# Editing a nanobody against the probable Fe(2+)-trafficking protein

The nanobody covers a patch of the probable Fe(2+)-trafficking protein where a loop of acidic, aromatic and proline residues meets helices bearing hydrophobic side chains, glutamines and lysines. All structures and binding effects here are computed, not measured.

Target: MKKIYCMKLQKQLEGFDESPFPGPIGQKILKHISKKAWQMWLDRQVMLINEYQLNTFDPKAQTFLKEQMETFLFSKDQEPPPPPGYTETKKNK

Starting binder: QVQLVESGGGLVQSGDSLRLSCTASGRISSYDALGWYRQAPGKRRELVADIILGVFKYYADSVKGRFTISRDNTKDTVYLQMNSLKPEDTAVYYCNARNSLLSLRYWGKGTQVTVSS

Folding the sequences together gives this model.
Amino acid sequence: MKKIYCMKLQKQLEGFDESPFPGPIGQKILKHISKKAWQMWLDRQVMLINEYQLNTFDPKAQTFLKEQMETFLFSKDQEPPPPPGYTETKKNK
Amino acid sequence: QVQLVESGGGLVQSGDSLRLSCTASGRISSYDALGWYRQAPGKRRELVADIILGVFKYYADSVKGRFTISRDNTKDTVYLQMNSLKPEDTAVYYCNARNSLLSLRYWGKGTQVTVSS
């Protein structure tokens, strides 16, 4: 189990032993993206396909998804933590 | 685990077309990458074409515009359509299925493609 510094999640996490994607982008993923971040992209890809009703055989949809993948994995923009005012609703027992 | 069986190879002449098939003993939708590799005599195995995450297609530069990868999930089969074949395409072609999150990789036994001038 190889740990790498995951650029997306900004901590040491399990990475890949072989690139999950070919070419130069695949080498970036191998070096900088954890399996956890990759799973988050897989989940996001499903959401995007459903939200935009994408035909995954359409080259325009494929290009869109590739751009979304690259932005999601390598952009500085991270999904923020829950709002500071969010509180747990559990009763004390 | 999954068994992959390639077919459709053979001897053809330069300029001809061939279609390779790879039939899986299990659900190909269970894998996040499906692809074709080839190995010519005295050379290392090289990636020819991939389908990644069911969406992204990749082709080696040497085959772009001539080869097309596709799949049929209902038949658990991956295809490689090879057009405008050249002698340098001569190789054993291997089907490959991967699940990268589980570090699982499966190879077929290969099918020979020979392109004469």

Numbering is sequential along each chain and follows no antibody scheme. Initially, the binder's CDR2 lies against target F21, P22 and the helices, while CDR3 reaches target F16, D17, E18 and K35.

## Trial 1: I52L and L53I

Predicted affinity with I52L and L53I is compromised. Binder I52 originally rests on target F21 and P22, and binder L53 on target W38, L42 and Q45. Both edits only move a branch point, so shape may matter here, but the variant's placement is too uncertain to show how.

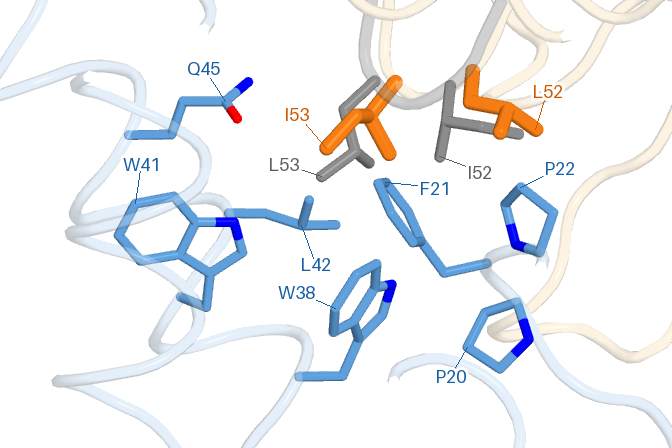
I52L and L53I near target F21, P22, W38 and L42, with old side chains gray, new ones orange and target residues blue. Throughout, dashed lines are the polar contacts of just the one model drawn; the text follows the consensus of the predictions, so the two can differ.

## Trial 2: L53Y and V55N

Upon L53Y and V55N, the complex is predicted to form far less readily. Tyrosine adds bulk beside target W38, while asparagine puts a polar amide where valine meets target T56, Q62 and L65. Either could disturb the packing, though no reliable pose emerges.

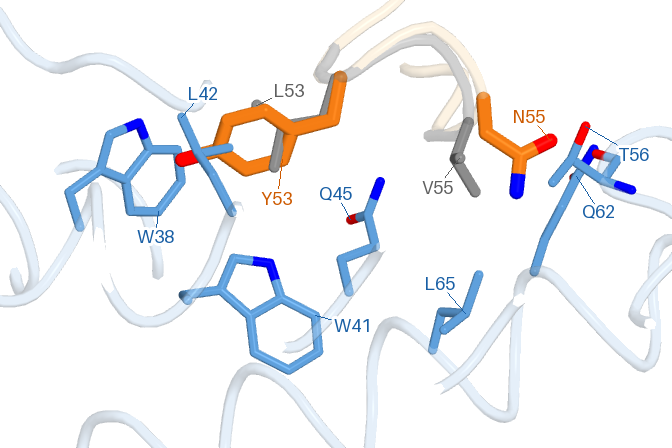
L53Y and V55N laid onto the earlier pose, near target W38, L42, T56 and L65.

## Trial 3: A33R

Carrying A33R, the binder is improved in predicted binding. This CDR1 alanine makes no lasting contact, whereas the longer arginine hydrogen-bonds to the backbone of target S19 and lies against P20. Binder R98 also gains a salt bridge with target E18. A firmer hold on the loop probably explains the gain, and A33R joins the running best.

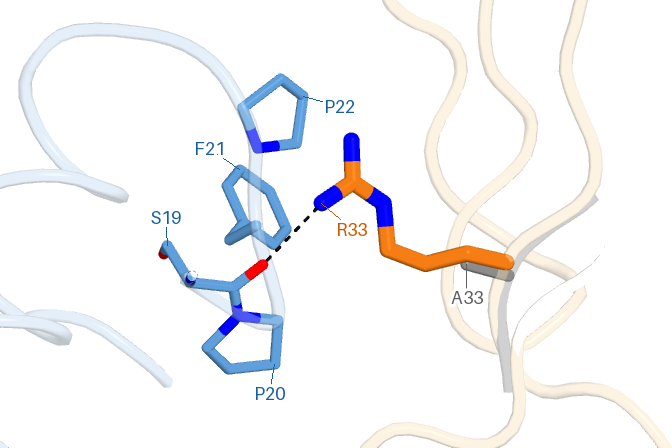
A33R beside target S19, P20, F21 and P22.

## Trial 4: R33M and F56E

Computed for R33M and F56E: much weaker binding. Methionine lacks arginine's hydrogen-bond donors for target S19, and glutamate puts a charge where the phenyl ring meets target F21, L65 and K66. Both are plausible costs, but the new contacts cannot be assigned with confidence.

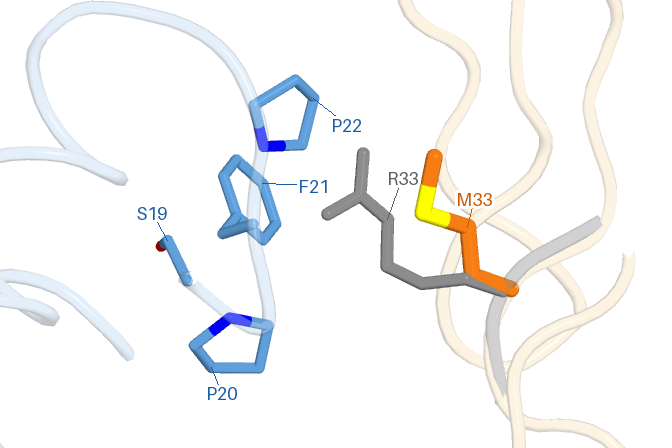
R33M laid onto the earlier pose, near target S19, P20, F21 and P22.

## Trial 5: S100P and S103D

Relative to the running best, the variant with S100P and S103D is predicted to bind better. Proline keeps serine's contacts with target F16 and P20 and may stiffen CDR3. Aspartate turns a hydrogen bond to target K35 into a salt bridge, despite sitting near the target's acidic E14 and D17. Binder R33 gains contact with target P22, while binder L101 loses its backbone hydrogen bond to target K35. Both edits carry forward, their separate contributions unknown.

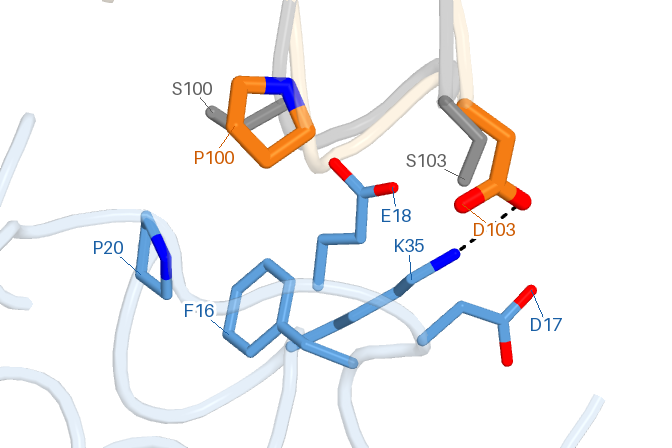
S100P and S103D with target F16, D17, P20 and K35.

## Trial 6: F56V and Y58H

Modelled affinity with F56V and Y58H is severely compromised. Valine removes the ring lying against target F21, L65 and K66, and histidine offers a smaller, more polar ring where tyrosine meets target P22. Lost packing is a likely cause, although there is no dependable pose to inspect.

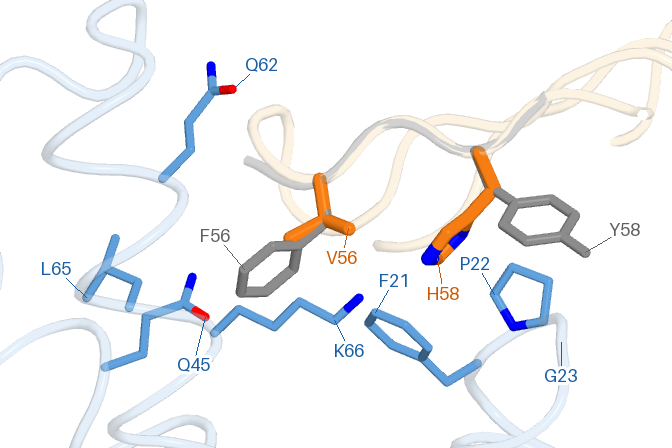
F56V and Y58H laid onto the earlier pose, near target F21, P22, L65 and K66.

## Trial 7: D50F and L101M

Upon D50F and L101M, the complex is expected to form much less readily. Methionine retains leucine's contacts with target F16, K35 and W38 and regains the backbone hydrogen bond to K35. Phenylalanine settles against target P22, which aspartate only grazes. However, binder R33 loses its hold on target S19, P20 and P22, perhaps because binder D50 helps position it.

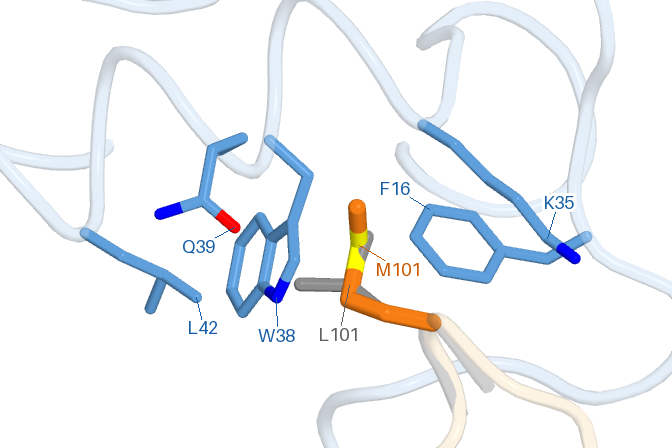
L101M among target F16, K35, W38, Q39 and L42.

## Trial 8: D50F and Y58L

Carrying D50F and Y58L, the binder is greatly impaired in predicted binding. Leucine keeps tyrosine's contact with target P22, and binder L53 gains target F21, but the new phenylalanine finds no steady partner. Binder R33 again loses target P20 and P22. That repetition casts suspicion on D50F, though it is not tested alone.

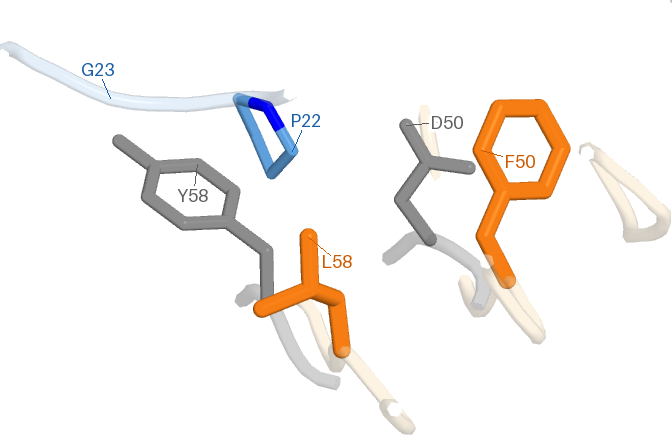
D50F and Y58L near target P22 and G23.

## Trial 9: F56V

Computed for F56V alone: far weaker binding. Valine still touches target F21 but no longer reaches L65 or K66. The ring seems to bridge the target's loop and helix, and its removal could by itself account for trial 6.

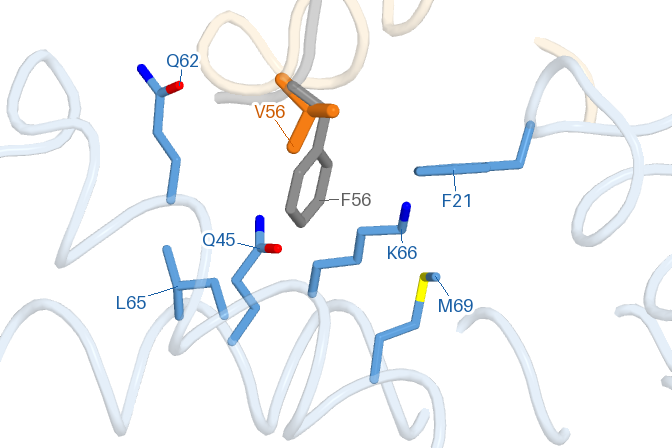
F56V with target F21, L65, K66 and M69.

## Trial 10: R33M and V55H

Relative to the running best, the variant with R33M and V55H is predicted to bind far worse. It also docks differently. Binder position 33 leaves the target loop for M47, E51 and Y52, while position 55 trades target T56, Q62 and L65 for T71, S75 and D77. Histidine's hydrogen bonds to the last two apparently cannot make up for the original interface.

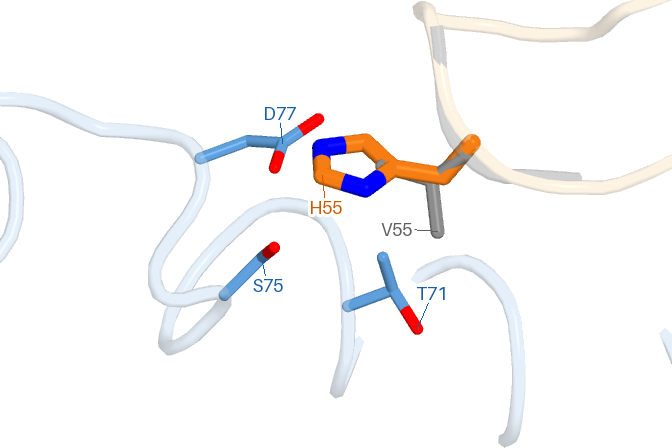
V55H near target T71, S75 and D77, with the old binder laid onto the new pose.

## Trial 11: L53G

Predicted affinity with L53G is compromised. Glycine has no side chain to replace leucine against target W38, L42 and Q45, and binder R33 also slips off target P22. Covering this largely hydrophobic helical surface appears worthwhile.

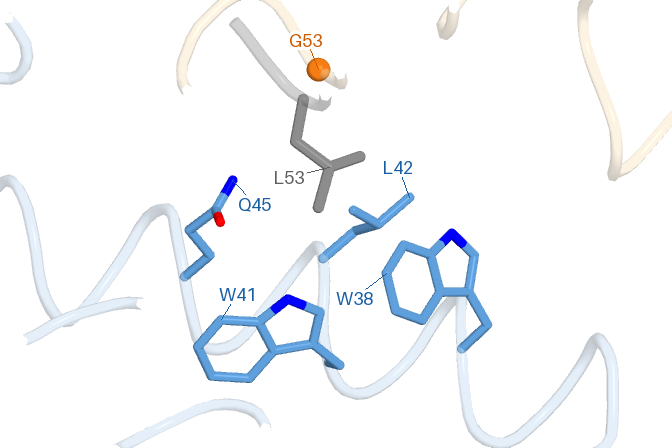
L53G opposite target W38, W41, L42 and Q45.

## Trial 12: K57I and N99K

Upon K57I and N99K, the modelled complex forms more readily. Neither position touches the target consistently, before or after. Binder L101 gains target Q39 and binder R33 loses target P22, but these shifts do not clearly explain the result. Both edits enter the running best.

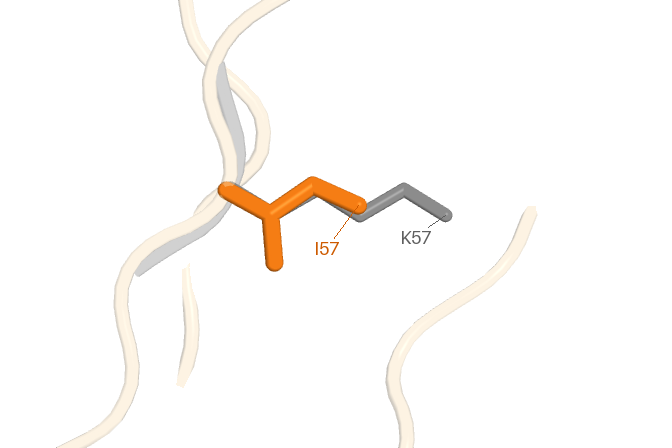
K57I, with no target residue close enough to be drawn.

## Trial 13: D50V and F56I

Carrying D50V and F56I, the binder is heavily impaired in computed binding and cannot be placed reliably. Valine removes the aspartate near target P22, and isoleucine replaces the ring spanning target F21, L65 and K66. The result fits the earlier losses at both positions without separating them.

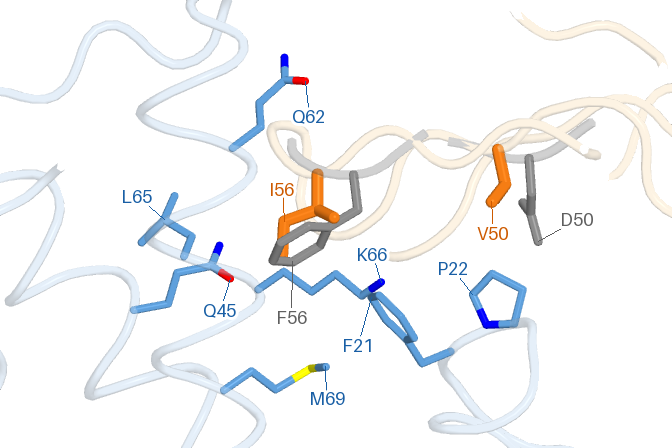
D50V and F56I near target F21, P22, L65 and K66.

## Trial 14: F56Y

Computed for F56Y: essentially unaltered binding. Tyrosine preserves the contacts with target F21, L65 and K66, adding hydrogen bonds to Q45 and the backbone of L65. These may only repay the cost of stripping water from the hydroxyl. The running best keeps phenylalanine.

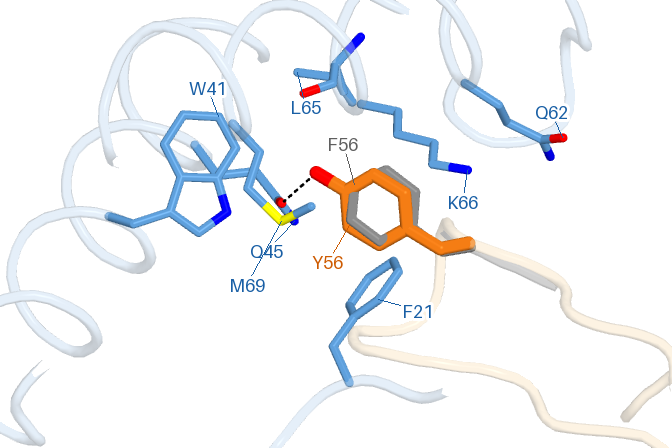
F56Y among target F21, Q45, L65 and K66.

## Trial 15: Y31F and R105S

Relative to the running best, the variant with Y31F and R105S is expected to bind about the same. Binder position 31 has no stable contact with either ring, while serine gives up arginine's salt bridge to target E18. That bridge may be dispensable because binder R98 also pairs with E18. Neither edit is kept.

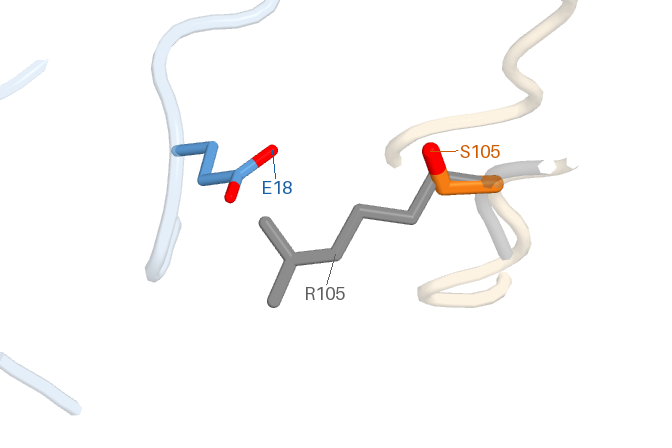
R105S near target E18.

## Trial 16: L101V and D103K

Predicted affinity with L101V and D103K is sharply compromised. The shorter valine keeps target F16 and makes a backbone hydrogen bond to K35, but loses packing against K35, W38 and Q39. Lysine pairs with target D17, yet faces target K35 with a like charge where aspartate forms a salt bridge. Lost packing, repulsion or both may be responsible.

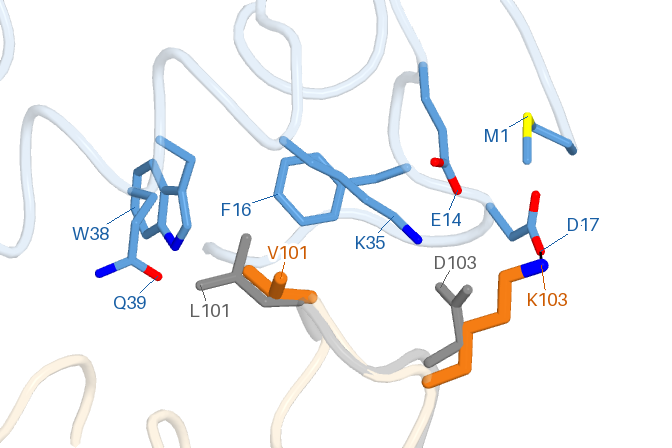
L101V and D103K with target F16, D17, K35 and W38.

## The design with A33R, K57I, N99K, S100P and S103D

The overall best comes from trial 12. It is predicted to bind far better than the starting binder, with a confidently modelled interface.

Final binder: QVQLVESGGGLVQSGDSLRLSCTASGRISSYDRLGWYRQAPGKRRELVADIILGVFIYYADSVKGRFTISRDNTKDTVYLQMNSLKPEDTAVYYCNARKPLLDLRYWGKGTQVTVSS

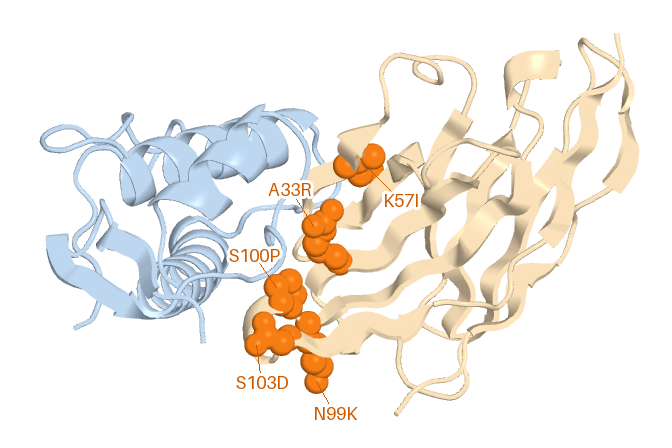
The whole final complex, with the target pale blue, the binder pale orange and side chains that differ from the start as orange spheres.

## What this target wants from a binder

The predictions favor a hydrophobic CDR2 surface. Binder position 56 does best with an aromatic ring, phenylalanine or tyrosine, spanning target F21, L65 and K66, and position 53 with leucine against target W38 and L42. In CDR1, they favor arginine at 33, reaching the backbone of target S19.

Evidence from paired edits is less specific. It supports keeping binder I52, V55 and Y58, along with a CDR3 that sets P100 and L101 against target F16 and D103 opposite target K35. The binder's R105 appears replaceable.

The predictions disfavor shrinking binder positions 53 or 56, and they disfavor the variants that replace D50 or R33, or that combine a shorter residue at 101 with a positive charge at 103. An added hydrogen bond or salt bridge does not ensure better predicted binding, especially when existing packing is lost.